# Nanobody substitutions against a DUF1566 domain-containing protein

Target, a DUF1566 domain-containing protein from Comamonadaceae (possibly one domain of it): MRTINLPAIGSFIQDQGGYLGAILRGPAADGSEDFAVIVPEEEGAELKDVTWSDQYTKIEGADSKTDGAANTAAMVAAGLPLALHIRDLELHGFKDWYLPSAGELRALSANAPELFHHDDYYWSSTQYSRTSAWCQDFEYGSSSSYGDKFDELRARPVRKIPLSHFSA

Starting nanobody (VHH): EVQLVESGGGLVQAGGSLGLSCSASGLTVSTAYNGWYRQAPGKQREFVARIYPDGSTLYADTVKGRFTISRDNAKNTVYLQMNSLKPEDTAVYYCSSLDPRLKRYWGQGTLVTVSS

Structure prediction before any mutation:
Amino acid sequence: MRTINLPAIGSFIQDQGGYLGAILRGPAADGSEDFAVIVPEEEGAELKDVTWSDQYTKIEGADSKTDGAANTAAMVAAGLPLALHIRDLELHGFKDWYLPSAGELRALSANAPELFHHDDYYWSSTQYSRTSAWCQDFEYGSSSSYGDKFDELRARPVRKIPLSHFSA
Amino acid sequence: EVQLVESGGGLVQAGGSLGLSCSASGLTVSTAYNGWYRQAPGKQREFVARIYPDGSTLYADTVKGRFTISRDNAKNTVYLQMNSLKPEDTAVYYCSSLDPRLKRYWGQGTLVTVSS
């Protein structure tokens, strides 16, 4: 019935606020909730030298390796300034920005490393422990669960859209 | 340029009270995330309290009920009232602000010593 016509990875997606960075699996086993990650240009979006948290506490619900939006919502519920900033971000006419999960960042590192800075790690929304969260390097492609929540790393909010957006 | 200047530290007996203040210039306290942090010798810095732009507050469990964060937007100043002090509260206390773009600024710290 419908054909999904995906643009090239790394191409700018007209009227969606950025570049197609990755395709990820959603929670439905039949693929019906699979989604595209849209990476904005850094102006207005990029954060430098930000902490994941200012407390060593376990954040309930920020543990998904694939669902950055849910993780970010859990971080918002815990009152974390990074997540509150991203929740309140209005950029390119959109308000649905979130901190990408570890899995989303890993896919972005493989697909479109040129969209990111290579001089520091980027925060994911995926918590690893009471004291640490996953972060992603774009120069060497390394993922690390040793990101101390008090470290000052980069962050780039993203948004997601359903693959049906690309239906013929 | 942003400057945070703390005052009010000192020596106090256990069970006593002490008030800290943090005078800010170069940023607007009412639009920032303002907080107090502390670091005892040989320990990691720990969060104490935060006041959000909307005026709501958050406290570490170890100080909840004893410490109160507040601000005076007209004086561009953040306060920490510390009551029922314990020797475990001995630390260098730092004021910190996150501006609307989440750039963090630190004061130089003020020493609080709680004697038994």

The site combines a largely nonpolar helical patch (target P81, L82, L84 and H85), neighbouring V50 and G79, and a loop carrying D54, Q55 and Y56. The nanobody initially meets the patch with Y33, Y52, L98 and L102, and the loop with framework residues Y37, Q44 and F47. Its R50 spans both, forming a salt bridge to target D54 and a hydrogen bond to the G79 backbone.

Every structure here, and every gain, loss or lack of change, is a computational estimate rather than a measurement. Numbering is sequential along each chain, with no antibody scheme. Substitutions are always in the nanobody, and each candidate is built on and compared with the best design so far.

Candidate 1 is Y52F/R101G. In CDR2, Y52 hydrogen-bonds to the target's G79 backbone and rests against G79 and L84, while R101 in CDR3 only grazes target L47. The variant looks like a worse binder in the prediction, and the starting design stays. Its pose is uncertain, so the effect of removing a hydroxyl cannot be separated from that of adding a flexible glycine.

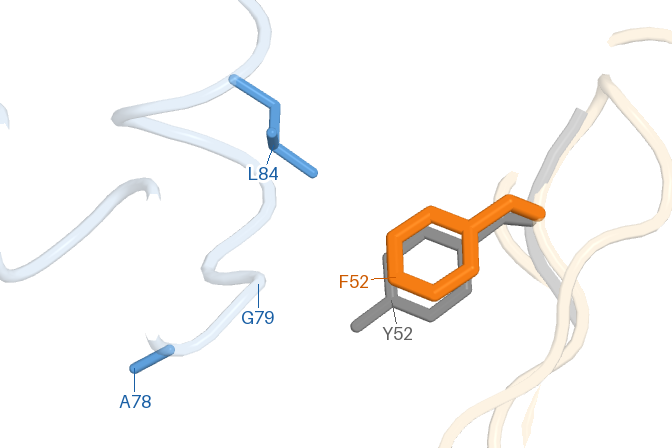
Y52F near target A78, G79 and L84, with the old side chain gray, the new one orange and target residues blue. These views use one predicted model apiece and draw its polar contacts as dashes; a bond that most other predictions lack is treated as absent in the text.

Candidate 2 is L102H, replacing a CDR3 leucine that nestles against target V50, P81, L82 and H85. With this substitution, the predicted complex is weaker. No reliable pose emerges, but a polar imidazole is probably a poor match for this mostly hydrocarbon surface.

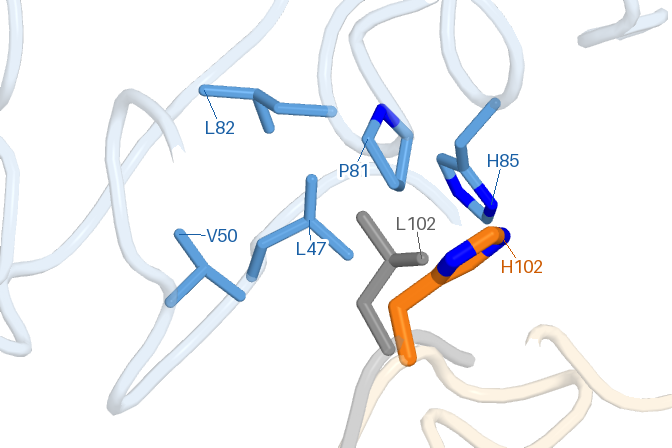
L102H, overlaid on the earlier pose, with target V50, P81, L82 and H85.

Candidate 3 is R104S, at a CDR3 position that brushes target T51, D54 and E152. It amounts to a predicted loss for binding. The variant cannot be placed with confidence, and such light contacts do little to explain the result.

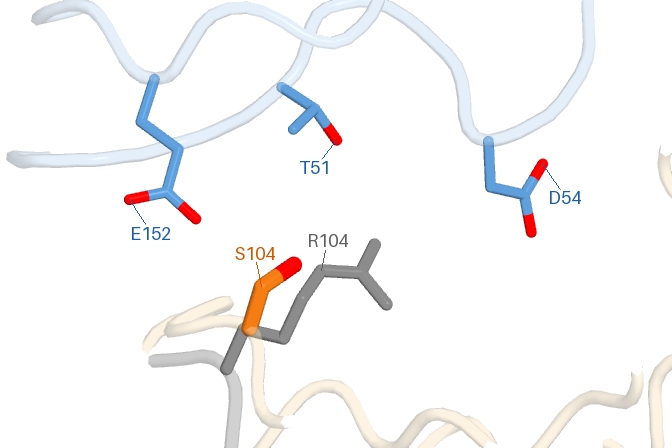
R104S beside target T51, D54 and E152.

Candidate 4 is Y52N/L58S/L98W. Y52 holds target G79 and L84, L58 in CDR2 skims target Q55, and L98 in CDR3 leans on target P81. The variant shows improved predicted binding and becomes the best design so far. N52 gives up the hydrogen bond and only grazes L84, while S58 still skims Q55. The broad W98 ring covers target V50, P81, L82 and H85, taking the first three from nanobody L102, and nanobody P100 now meets H85. This candidate alone cannot show which substitution helps.

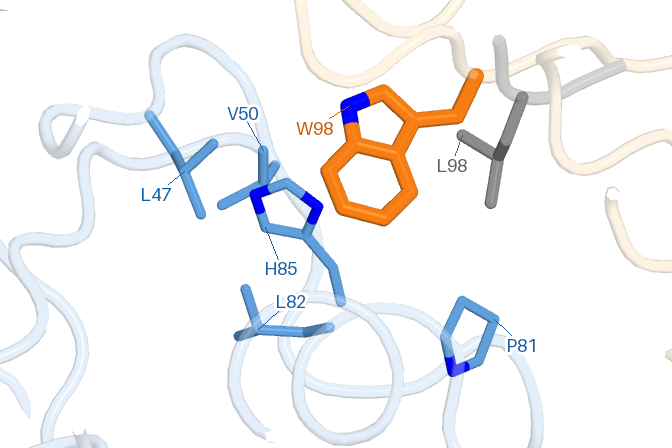
L98W with target V50, P81, L82 and H85.

Candidate 5 is W98L, removing the ring that covers target V50, P81, L82 and H85. In a word, the prediction is neutral, and W98 stays. L98 touches only P81, and nanobody P100 leaves H85, but L102 returns to V50, L82 and H85. Two leucines apparently do the work of the tryptophan, which suggests that the previous gain comes from Y52N, L58S or both.

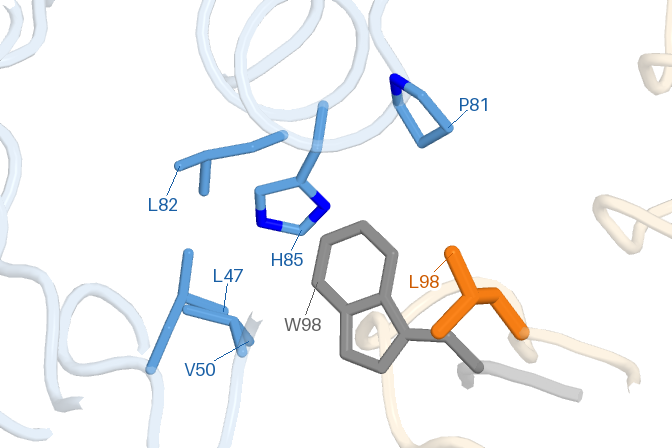
W98L with target V50, P81, L82 and H85.

Candidate 6 is Y33L/W98S/L102E. Y33 in CDR1 lies against target P81 and L84, W98 covers the nonpolar patch, and L102 now just reaches target K48. The variant looks like a far worse binder in the prediction. Its pose is unresolved. Losing two aromatic rings and adding a charge nearby plausibly leaves the patch without a partner.

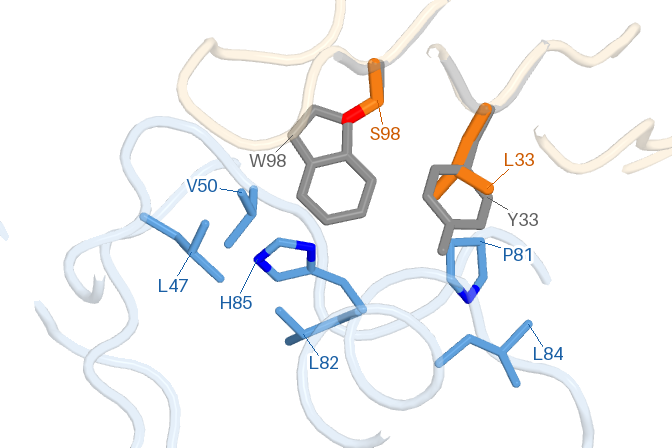
W98S and Y33L, overlaid on the earlier pose, with target V50, P81, L82, L84 and H85.

Candidate 7 is N52M/W98A/K103Y. N52 grazes target L84, W98 covers the patch, and K103 in CDR3 sits against target D49. With these substitutions, the modelled complex is much weaker and has no dependable pose. Alanine offers little surface and tyrosine removes a positive charge beside an aspartate, though no single cause is isolated.

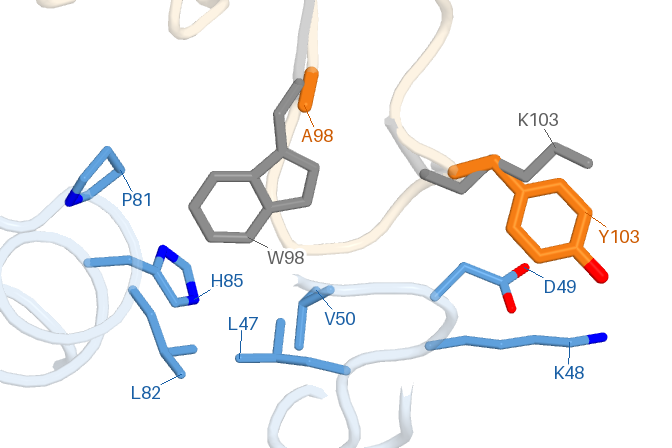
W98A and K103Y, overlaid on the earlier pose, with target D49, V50, P81, L82 and H85.

Candidate 8 is W98L/K103Y/R104H. W98 covers the patch, K103 meets target D49, and R104 brushes target D49, T51, D54 and E152. The combination is a large predicted loss for binding, with the pose left uncertain. Since W98L alone is neutral, suspicion falls on the other two substitutions, which strip positive charge from beside acidic target residues.

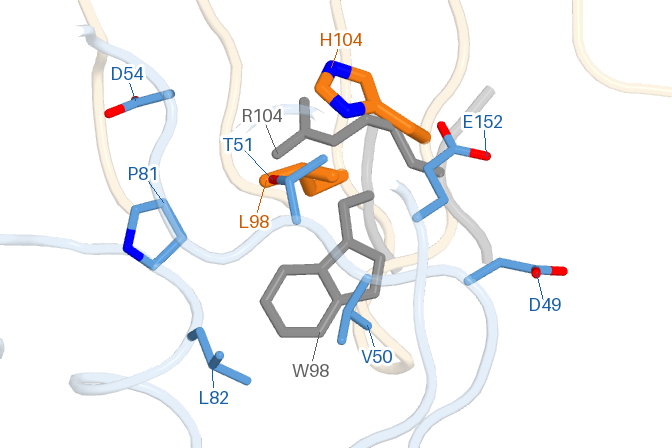
W98L and R104H with target D49, V50, D54, P81, L82 and E152.

Candidate 9 is W98Y, a smaller aromatic in place of the ring on target V50, P81, L82 and H85. The variant shows reduced predicted binding. Y98 keeps P81 and hydrogen-bonds to target T51 but loses the other three. Unlike in candidate 5, nanobody L102 does not take over, so the patch is probably left less well covered.

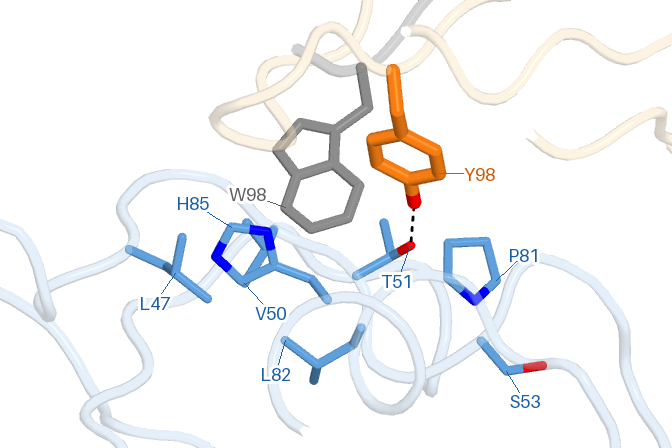
W98Y with target V50, T51, P81, L82 and H85.

Candidate 10 is Y33L/W98L, replacing the ring on target P81 and L84 and the ring covering the patch. Summed up, the prediction is far worse, and no trustworthy pose results. Only Y33L separates this variant from the neutral candidate 5, so leucine appears unable to stand in for that tyrosine.

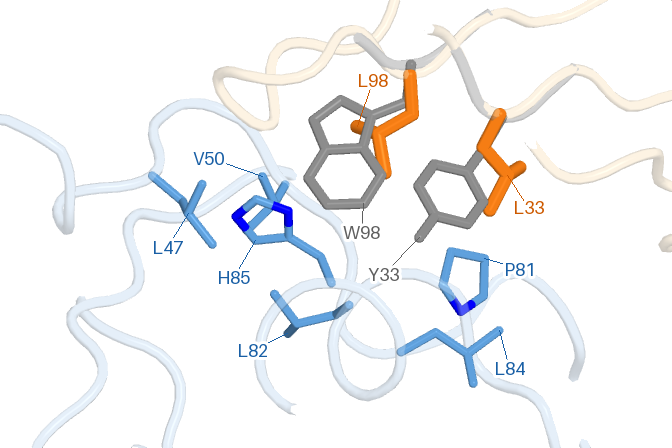
W98L and Y33L, overlaid on the earlier pose, with target V50, P81, L82, L84 and H85.

Candidate 11 is P100T/R104S. P100 in CDR3 rests on target H85, and R104 brushes target D49, T51, D54 and E152. The variant looks like a better binder in the prediction and becomes the best design so far. T100 only grazes H85, and S104 only E152. The pose shifts: nanobody W98 keeps P81 but trades V50, L82 and H85 for D54, while L102 regains L82 and H85. Removing the proline may let CDR3 settle differently, but neither substitution is isolated. Given candidate 3, the effect of R104S seems to depend on its surroundings.

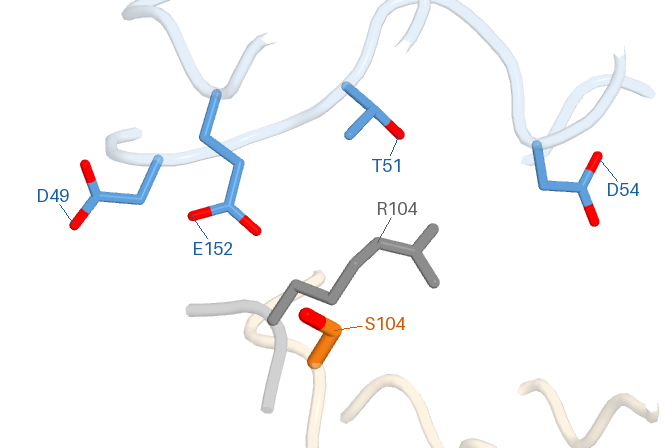
R104S beside target D49, T51, D54 and E152.

Candidate 12 is Y33I, replacing the ring against target P81 and L84. When it is introduced, the predicted complex is far weaker, and the nanobody cannot be placed reliably. As with leucine, hydrophobicity alone seems insufficient, perhaps because a flat aromatic face stacks better on proline.

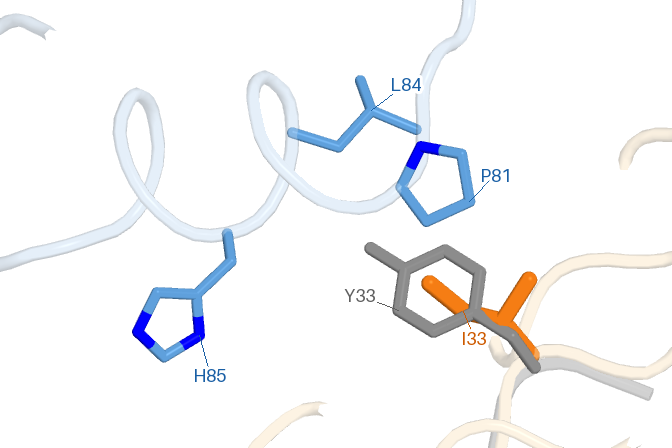
Y33I with target P81, L84 and H85.

Candidate 13 is W98R, at a position now touching target D54 and P81. It makes no real difference to predicted binding, and W98 stays. R98 keeps P81 and hydrogen-bonds to target T51. With nanobody L102 back on the patch, position 98 may have less need of a large hydrophobic side chain.

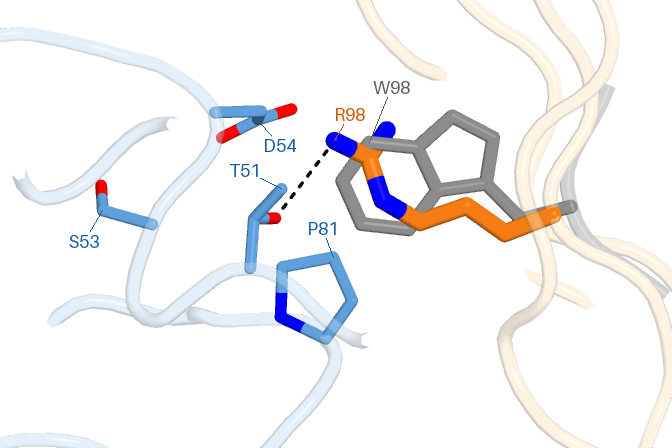
W98R with target T51, D54 and P81.

Candidate 14 is T100P/R101N. T100 grazes target H85, and R101 hydrogen-bonds to the target's E46 backbone. The variant shows reduced predicted binding. P100 gains a backbone hydrogen bond to H85, but N101 only skims target L47 and V50, and nanobody W98 comes off P81. The lost E46 and P81 contacts may outweigh the new bond, and either substitution could be responsible.

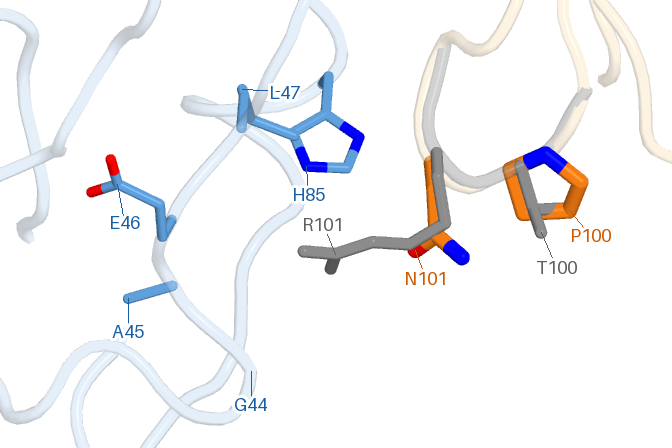
R101N and T100P with target E46, L47 and H85.

Candidate 15 is W98L, replacing the ring against target D54 and P81. In a word, the prediction is better, and this becomes the best design so far. L98 touches only P81. The same substitution is neutral in candidate 5, so the shifted pose probably matters: leucine may hold the proline without crowding the charged D54.

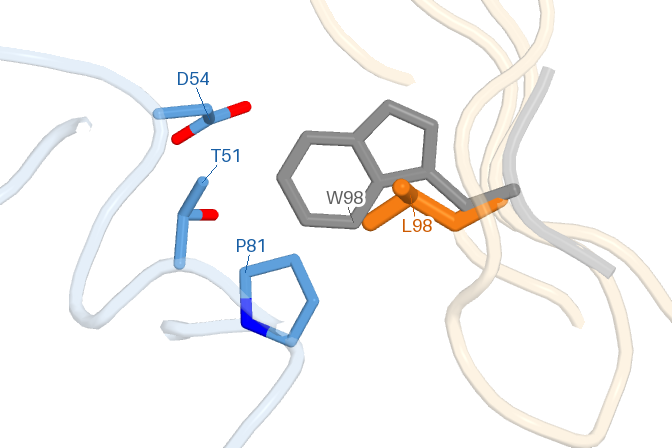
W98L with target T51, D54 and P81.

Candidate 16 is Y33D/L98R/S104F. Y33 lies against target P81 and L84, L98 leans on P81, and S104 just reaches target E152. The variant looks like a far worse binder in the prediction, with no settled pose. Arginine at 98 is tolerated in candidate 13, so a carboxylate replacing Y33 beside nonpolar residues is the likelier cause, though the bulky F104 may contribute.

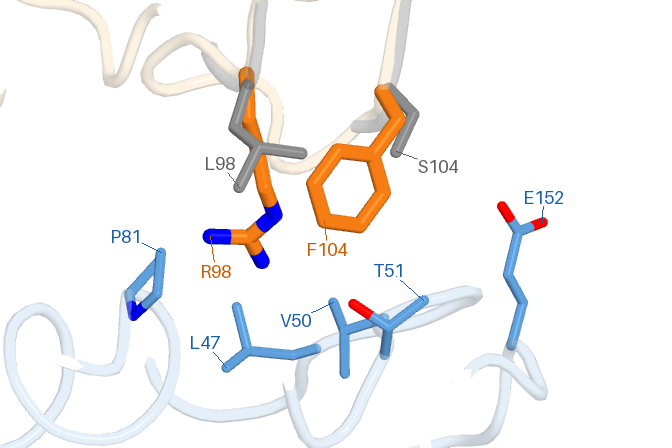
L98R and S104F, overlaid on the earlier pose, with target V50, T51, P81 and E152.

Candidate 17 is Y33M/N52Y/L98M. Y33 and L98 share target P81, Y33 also meets target L84, and N52 grazes L84. With these substitutions, the modelled complex is much weaker and its pose doubtful. The result fits the other replacements of Y33, although the accompanying changes prevent firm attribution.

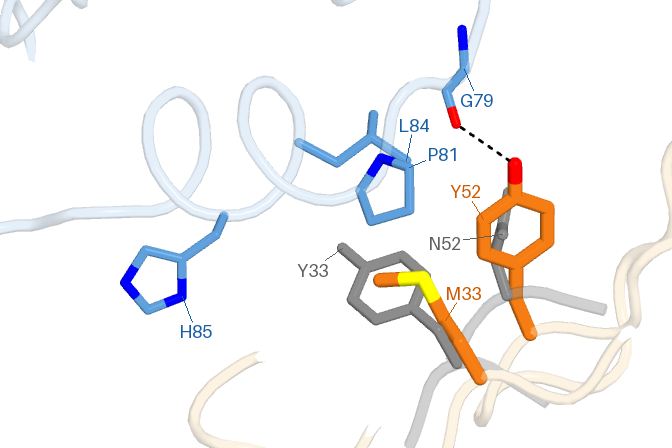
Y33M and N52Y with target G79, P81, L84 and H85.

The best design overall is candidate 15, which carries Y52N/L58S/P100T/R104S relative to the start. It is predicted to bind far better than the starting nanobody, with a confidently modelled interface.

Final nanobody: EVQLVESGGGLVQAGGSLGLSCSASGLTVSTAYNGWYRQAPGKQREFVARINPDGSTSYADTVKGRFTISRDNAKNTVYLQMNSLKPEDTAVYYCSSLDTRLKSYWGQGTLVTVSS

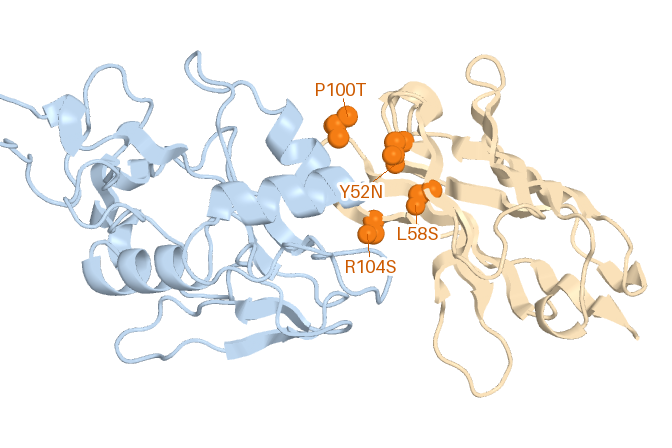
The final complex, with the target pale blue, the nanobody pale orange and side chains that differ from the start as orange spheres.

For this target, the predictions favor nonpolar cover for the helical patch and polar partners for D54. Nanobody Y33 lies on target P81 and L84, and every variant replacing it fares far worse. Leucine at 98 adds to the hold on P81, and leucine at 102 covers target V50, L82 and H85. Nanobody R50 and Y37 supply a salt bridge and a hydrogen bond to target D54, with F47 against D54 and Q55, although no candidate varies these three.

Around this core, the predictions favor the small polar pairs N52 with S58 and T100 with S104, each supported only as a pair. They argue against aliphatic or acidic residues at 33, polar ones at 102 and tyrosine at 98, and less directly against replacing R101 or K103. Extra bulk at 98 brings no clear predicted benefit, even where it touches more of the target.